# Reshaping a nanobody against the protein component of ribonuclease P

The surface covered by this nanobody combined a helix, neighbouring strands and lysine-bearing loops. It belonged to the ribonuclease P protein component of an unclassified Oleiphilus. All structures here were predicted and all changes in binding came from a computational model, so nothing was measured.

Target sequence: MTETSDKTFPKSIRLLNAKDYSEVFSSVDIKISTQFFLCLARKRHDTNPRLGIIVAKKNVRLAVNRNRVKRLLRESFRHHKQDIPSYDIVLLAKHSSNQAEAEKISKELQYVWRKLKQKAKS

Starting nanobody: QVQLQESGGGLVQAGGSLRLSCVASGRTSDLRLMVWFRQAPGKERKFVAAILGDFTVYAESVKGRFTISRDNAKNTVHLQMNSLKPEDTAVYYCHSYDFDLDEDYWGKGTQVTVSS

Predicted complex (target, then binder):
Amino acid sequence: MTETSDKTFPKSIRLLNAKDYSEVFSSVDIKISTQFFLCLARKRHDTNPRLGIIVAKKNVRLAVNRNRVKRLLRESFRHHKQDIPSYDIVLLAKHSSNQAEAEKISKELQYVWRKLKQKAKS
Amino acid sequence: QVQLQESGGGLVQAGGSLRLSCVASGRTSDLRLMVWFRQAPGKERKFVAAILGDFTVYAESVKGRFTISRDNAKNTVHLQMNSLKPEDTAVYYCHSYDFDLDEDYWGKGTQVTVSS
């Protein structure tokens, strides 16, 4: 990942290493599965959510498509973070996201954030 | 309902290897989170390794020595444990999240004992 392309996505809102991901996987509080994504989230005791992204080569073969999906995910998270509850969030891109239109991806991500907020309140 | 069964534990000398298996029965999906935990006597359960699709992650203490893998045709997850140390002695549990039922499932555990 190039360091200059993500200056609006600071370390404080990212899952940075294997330990961050393993903490989510060791105790998943919320699961959301959609056509394009699997969302796994663990409650935080901090004021901001954090995002980790998984776009595997097996699911999205071409690098340009993986980068496009990652960009759409980061942009959606950044735009909606005021409404996203304070969770450590892992988003996995399914194979179906490989050539999905940007508008459909963005709409589904809005659904994911809304559903996460709903499940966080219950 | 998903039921999990671990196997492959036993007694081994330090430096040895064991391969644990966790067989899931019941309705399963290809995209499931499967986690290995371990618990030493009198201690809290600790994360060992996880697999989600083909994405894997390991506890620092086992990285490079343990390998998690999945055989979807047999609904089985494996933990290959190499270069075992006495500190790896524990009951090893497999754990799965079921996305359809929003429930988690645990196996009964399998004992691993590493002697010096």

Residues are numbered sequentially along each chain, without an antibody numbering scheme.

In the starting model, binder Leu33, Ala50, Leu52, Phe55 and Val57 gathered around Phe25 on the target helix, while framework residues Phe37 and Phe47 met target Ser26. Binder Leu31, Leu52 and Phe99 lay against leucines on the strands. In CDR3, Tyr97 and Phe99 touched target Lys31, and Asp102 formed a salt bridge with it. This design served as the first running best.

## 1. p.Leu31Arg

Placing arginine at position 31 of CDR1 made a far poorer predicted binder. The leucine had rested against target Leu38 and Lys94, whereas arginine found no lasting partner. The substitution probably sacrificed hydrophobic contact while bringing a positive charge near a lysine.

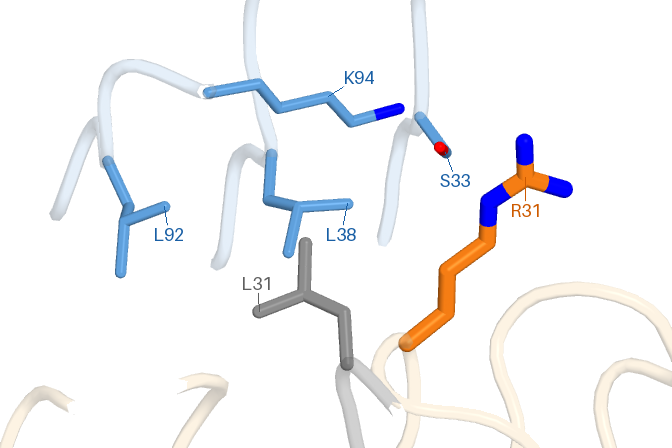
Binder p.Leu31Arg is shown with the old side chain in gray, the new one in orange, and target Ser33, Leu38, Leu92 and Lys94 in blue. Throughout, dashed lines are the polar contacts of just the one model drawn; the discussion ignores those that don't recur across predictions.

## 2. p.Leu33Val, p.Asp54Asn, p.Phe55Leu and p.Asp102Gly

This mutant, altered in all three CDRs, was far inferior by the score. Binder Leu33 and Phe55 had both met target Phe25, Asp54 had touched target Lys58, and Asp102 had paired with target Lys31. The mutant could not be placed reliably on the target. Smaller hydrophobic groups and lost negative charges may both have mattered, but their effects were inseparable.

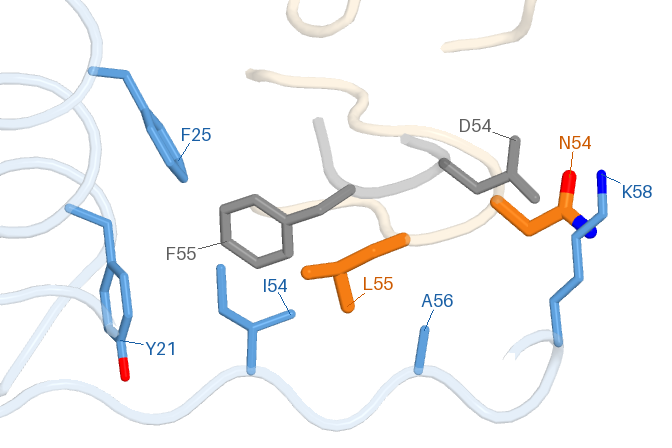
Binder p.Phe55Leu and p.Asp54Asn appear with target Tyr21, Phe25, Ile54 and Lys58.

## 3. p.Leu33Ser

Serine at position 33 of CDR1 was predicted to be strongly deleterious. Leucine had leaned on the ring of target Phe25, and the mutant had no dependable binding orientation. A short, polar serine presumably could not cover that nonpolar ring.

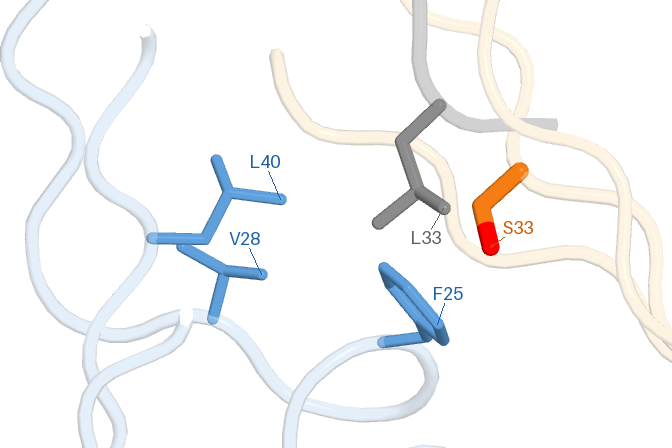
Binder p.Leu33Ser appears with target Phe25, Val28 and Leu40.

## 4. p.Phe99Tyr

Adding a hydroxyl to this CDR3 ring left the nanobody much less likely to bind, by the model. Phenylalanine had contacted target Lys31, Leu38 and Leu40. Tyrosine kept Leu38, reached Lys94 and made a backbone hydrogen bond with target Ser33. Elsewhere, binder Leu52 lost target Leu38, and binder Asp54 lost target Lys58. The new hydrogen bond apparently did not repay the disturbed packing.

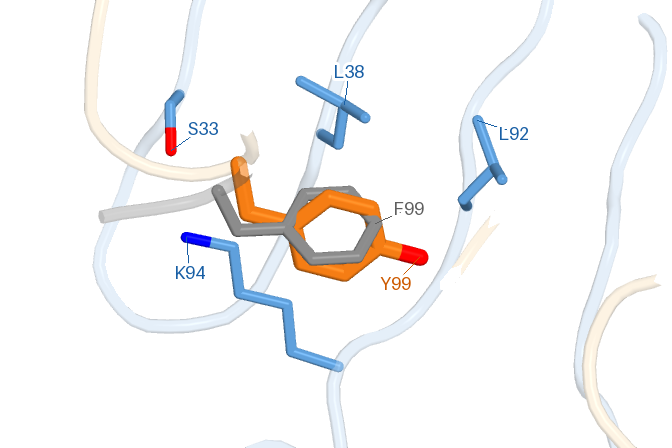
Binder p.Phe99Tyr appears with target Ser33, Leu38 and Lys94, with the old binder laid onto the new pose.

## 5. p.Leu52Arg

With arginine at position 52 of CDR2, the mutant was a far poorer predicted binder. Leucine had sat among target Phe25, Leu38 and Leu92, and no convincing complex emerged after the substitution. Burying a charge among such nonpolar neighbours is costly, which likely explains the result.

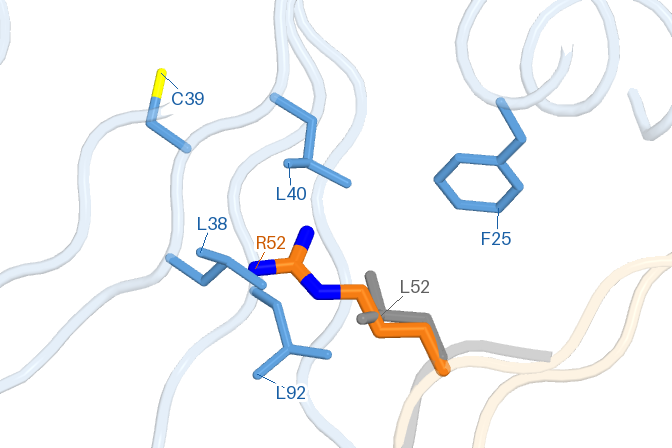
Binder p.Leu52Arg is laid onto the earlier design's pose, beside target Phe25, Leu38, Leu40 and Leu92.

## 6. p.Met34Asp

Exchanging this CDR1 methionine for aspartate was predicted to be beneficial. Neither residue made a persistent contact with the target, so the contacts did not explain the gain. The mutant replaced the starting design as the running best, and Asp34 was carried forward.

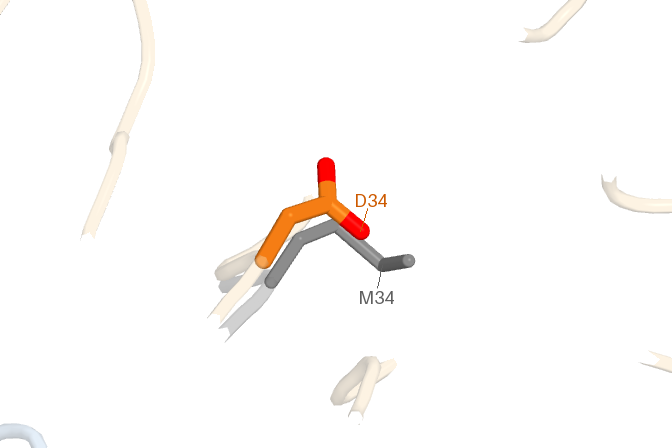
Binder p.Met34Asp is shown with no target residue close enough to draw.

## 7. p.Ala50Gln

Glutamine at position 50 of CDR2 was far inferior by the score. Alanine's methyl group had fitted against target Phe25, but the mutant's placement was uncertain. There was probably too little room for a longer, polar side chain.

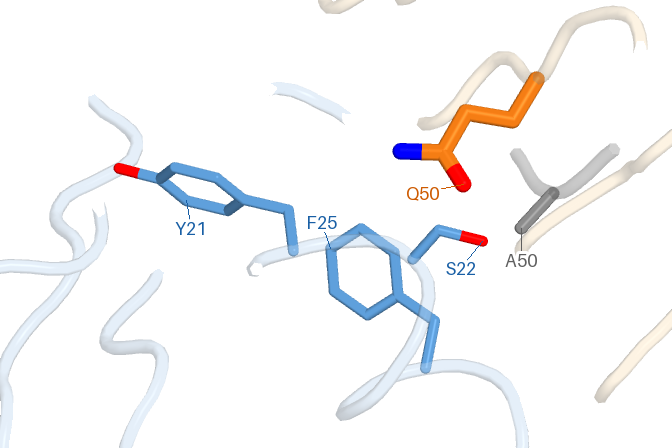
Binder p.Ala50Gln appears with target Tyr21, Ser22 and Phe25.

## 8. p.Leu52Thr

The model rated threonine at position 52 as strongly deleterious. In the running best, leucine touched target Phe25 and Leu92; threonine kept Leu92 but traded Phe25 for Ile54. Binder Phe99 gained target Leu92 while losing Lys31 and Leu40, and binder Phe47 left target Ser26. Together with the arginine result, this suggested a need for leucine's nonpolar bulk.

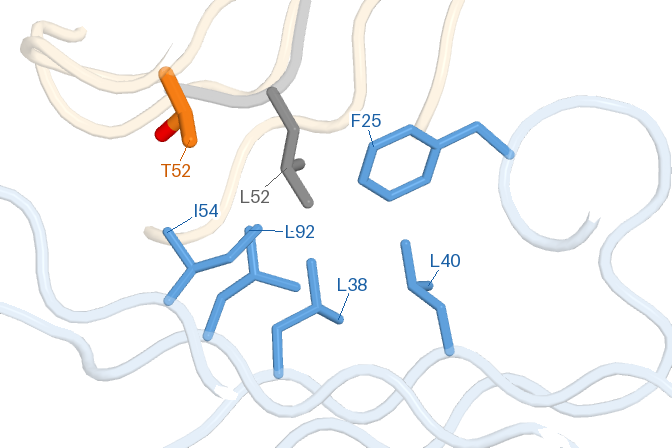
Binder p.Leu52Thr appears with target Phe25, Ile54 and Leu92.

## 9. p.Gly53Val

Valine in place of this CDR2 glycine gave a better predicted binder. Glycine had made no regular contact, whereas valine reached target Leu92, plausibly extending the hydrophobic interface. Binder Leu52 also gained target Leu40, Phe99 exchanged target Lys31 for Ser33, and binder Asp104 formed a salt bridge with Lys31. Val53 joined Asp34 in the running best.

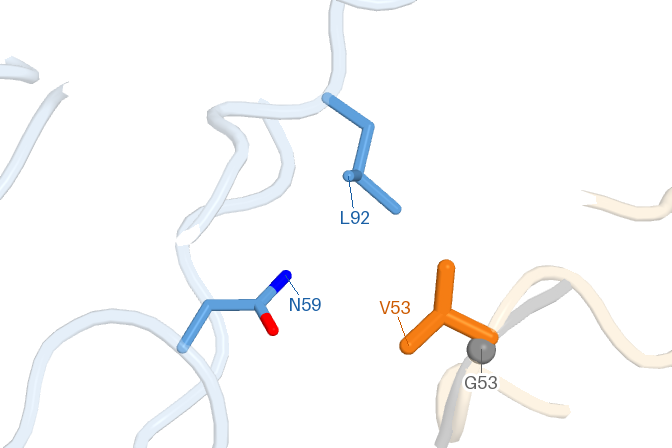
Binder p.Gly53Val appears with target Asn59 and Leu92.

## 10. p.Asp104Glu

Lengthening this acidic CDR3 side chain was predicted to be neutral. Both aspartate and glutamate formed the salt bridge with target Lys31, perhaps because a flexible lysine can accommodate either length. The running best kept Asp104.

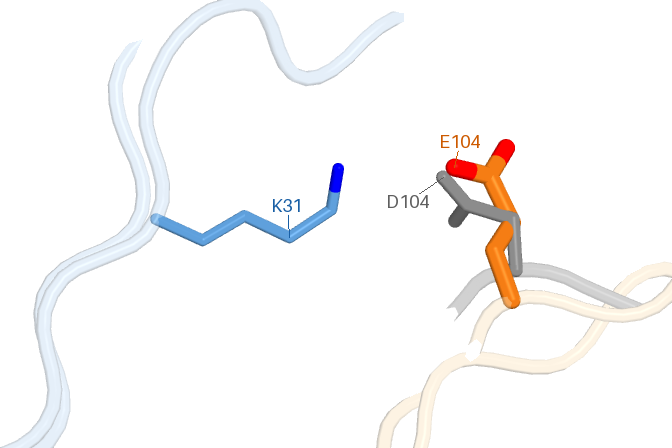
Binder p.Asp104Glu appears with target Lys31.

## 11. p.Leu101Tyr

A mutant with tyrosine at position 101 of CDR3 was about as likely to bind as the running best, by the model. Neither side chain consistently engaged the target, which fitted the lack of change. The substitution was not adopted at this step.

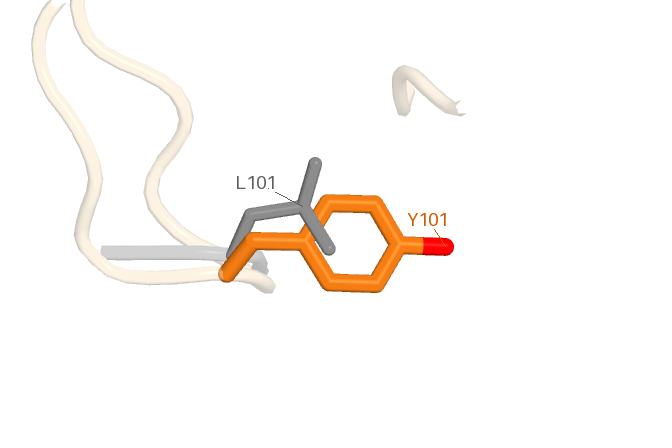
Binder p.Leu101Tyr is shown with no target residue within drawing range.

## 12. p.Asp102Glu

Glutamate at the next CDR3 position was roughly equivalent by the score. Although Asp102 had paired with target Lys31 in the starting design, it had no stable partner in the running best, and glutamate found none either. A residue's role can thus change as a design evolves. The running best stayed as it was.

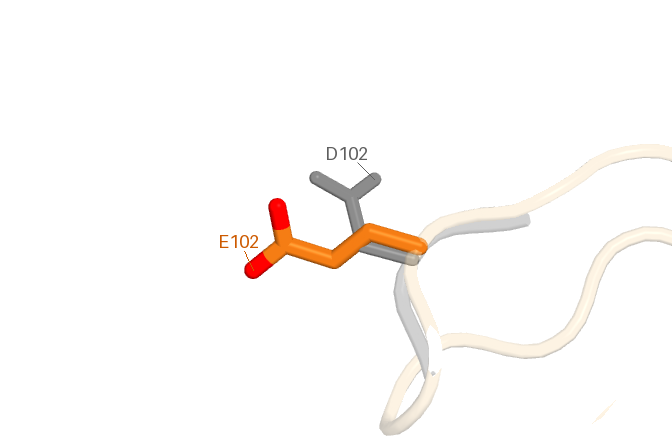
Binder p.Asp102Glu is shown with no target residue near enough to include.

## 13. p.Leu31Phe, p.Phe55Tyr, p.Tyr97Val and p.Phe99Arg

Together, these substitutions were predicted to be highly deleterious. Binder Leu31 and Phe99 had shared target Leu38, Phe55 had met target Tyr21, Phe25 and Ile54, and Tyr97 had touched target Lys31. The model found no trustworthy arrangement for the mutant. Crowding or a new charge beside the target leucines may have contributed, but no single substitution could be blamed.

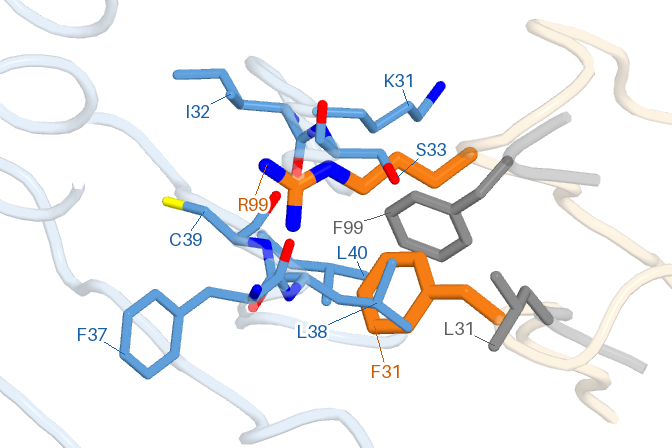
Binder p.Phe99Arg and p.Leu31Phe are laid onto the earlier design's pose, beside target Lys31, Ser33, Leu38 and Leu40.

## 14. p.Tyr97Gln, p.Asp100Thr, p.Leu101Tyr and p.Asp102Glu

This set of CDR3 substitutions was superior by the score. Tyr97 had lain against target Lys31, whereas glutamine only grazed target Val28 and Lys31. Positions 100 to 102 had no sustained contact before or after. Binder Phe99 regained target Lys31, while binder Phe47, Leu52 and Asp54 lost target Ser26, Leu40 and Lys58, respectively.

These contacts offered no clear explanation. The substitutions at 101 and 102 had each been neutral alone, but the gain could be assigned only to the set. All four entered the running best.

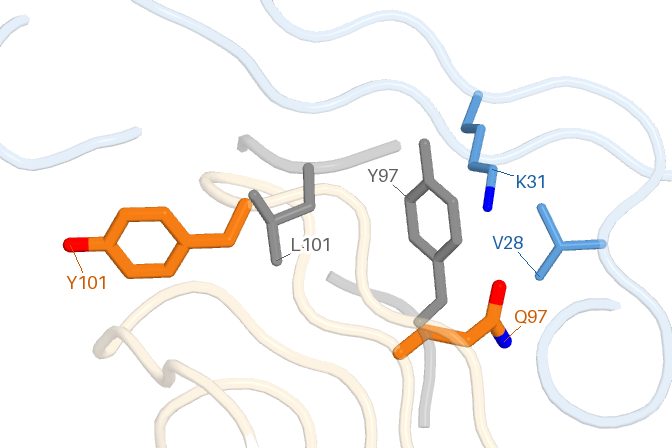
Binder p.Tyr97Gln and p.Leu101Tyr appear with target Val28 and Lys31.

## 15. p.Thr100Asp

Restoring aspartate at position 100 was predicted to be neutral. Threonine had no regular partner, and aspartate merely brushed target Lys94. Threonine therefore seemed unnecessary for the preceding gain, although it stayed in the running best.

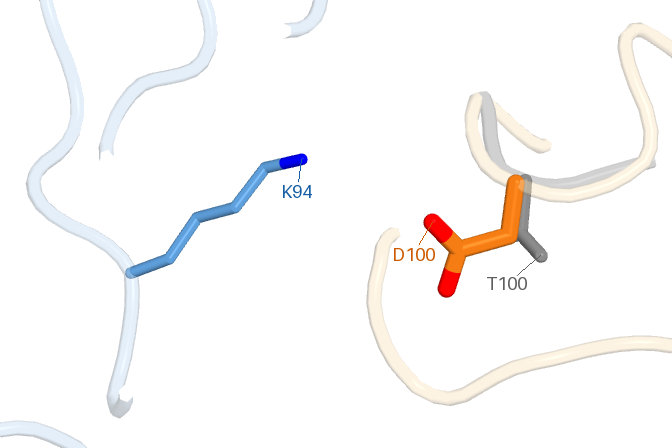
Binder p.Thr100Asp appears with target Lys94.

## 16. p.Asp30Gln, p.Leu33Gln, p.Val35Leu and p.Phe55Leu

By the model, this CDR1 and CDR2 mutant was much less likely to bind. Binder Leu33 and Phe55 had pressed against target Phe25, while Asp30 and Val35 had made only glancing contact with target Lys58 and Phe25, respectively. No reliable binding mode remained. Disrupted packing around Phe25 was a plausible cause, though the individual effects were unresolved.

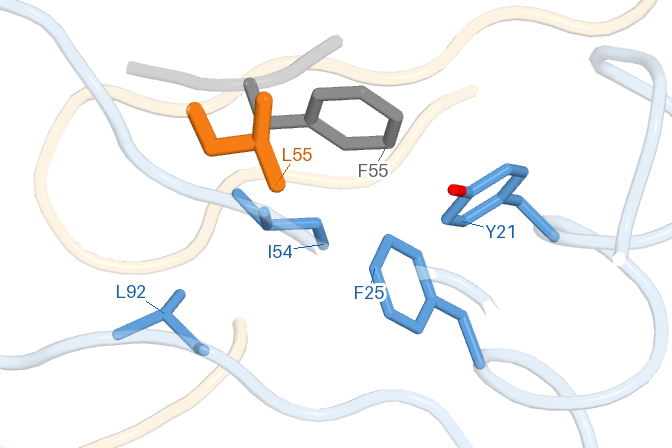
Binder p.Phe55Leu appears with target Tyr21, Phe25, Ile54 and Leu92.

## 17. p.Val35Ile, p.Leu52Phe, p.Asp54Asn and p.Phe99Gly

Combining these substitutions across the three CDRs produced a far poorer predicted binder. Binder Val35 had skimmed target Phe25, Leu52 had met Phe25 and Leu92, and Asp54 had touched target Ala56. Phe99 had covered target Lys31, Leu38 and Leu40. The mutant's position on the target was doubtful. Adding one ring while removing another may have spoiled the fit, but neither change was tested alone.

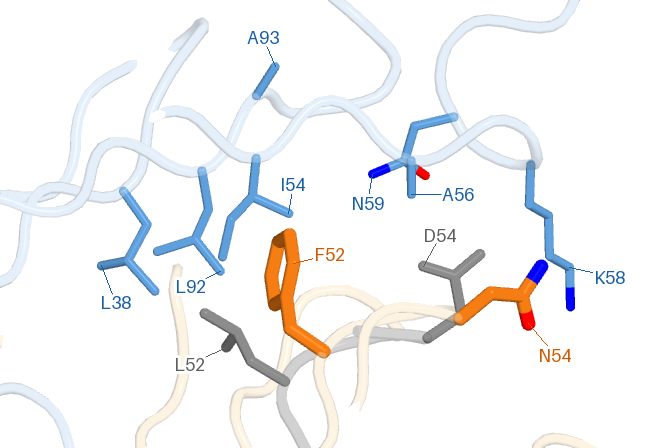
Binder p.Leu52Phe and p.Asp54Asn are laid onto the earlier design's pose, beside target Leu38, Ala56, Lys58 and Leu92.

## 18. p.Phe99Gln

Glutamine at position 99 was far inferior by the score. Of the ring's target partners, Lys31, Leu38 and Leu40, it retained only Leu38, and binder Asp104 lost its salt bridge with Lys31. Since tyrosine had also fared badly, this site appeared to prefer a wholly nonpolar ring.

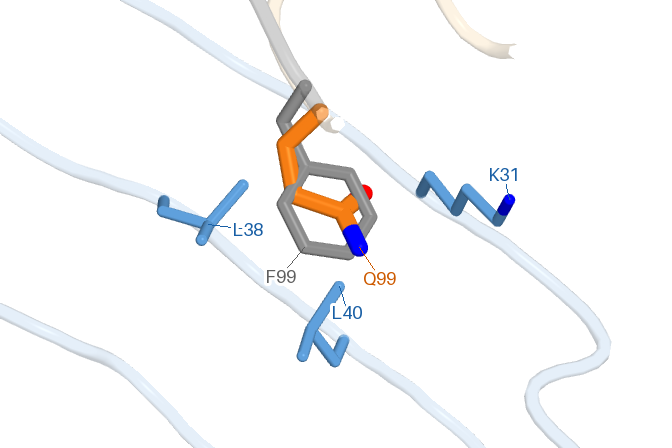
Binder p.Phe99Gln appears with target Lys31, Leu38 and Leu40.

## The resulting design

Mutant 14 was the best overall, carrying p.Met34Asp, p.Gly53Val, p.Tyr97Gln, p.Asp100Thr, p.Leu101Tyr and p.Asp102Glu. It was a far better predicted binder than the starting design, and its interface was modelled with confidence.

Final nanobody: QVQLQESGGGLVQAGGSLRLSCVASGRTSDLRLDVWFRQAPGKERKFVAAILVDFTVYAESVKGRFTISRDNAKNTVHLQMNSLKPEDTAVYYCHSQDFTYEEDYWGKGTQVTVSS

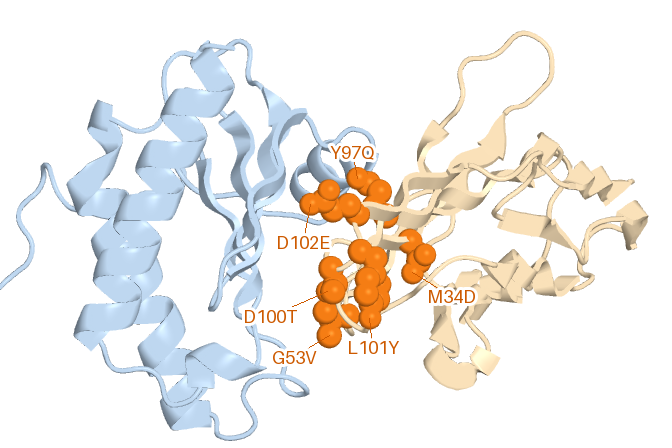
The whole final complex shows the target in pale blue and the binder in pale orange, with side chains that differ from the start as orange spheres.

## What this target wants from a binder

The predictions favored a closely fitted hydrophobic cover for target Phe25: leucines at binder positions 33 and 52, and a small alanine at 50. Binder Phe55 and Val57 completed that cover, although Phe55 was changed only in combinations and Val57 was never varied. On the strands, the model preferred binder Leu31 against target Leu38, Phe99 across target Leu38 and Leu40, and valine over glycine at 53, beside target Leu92.

Either acidic residue at binder position 104 paired with target Lys31, and positions 100 to 102 tolerated the substitutions tried. Binder Asp34 and the combined CDR3 changes were favored for reasons the contacts did not reveal.

The predictions argued against charged or polar replacements for the hydrophobic contact residues at 31, 33, 52 and 99, even a single added hydroxyl on Phe99, and against a long, polar side chain at position 50.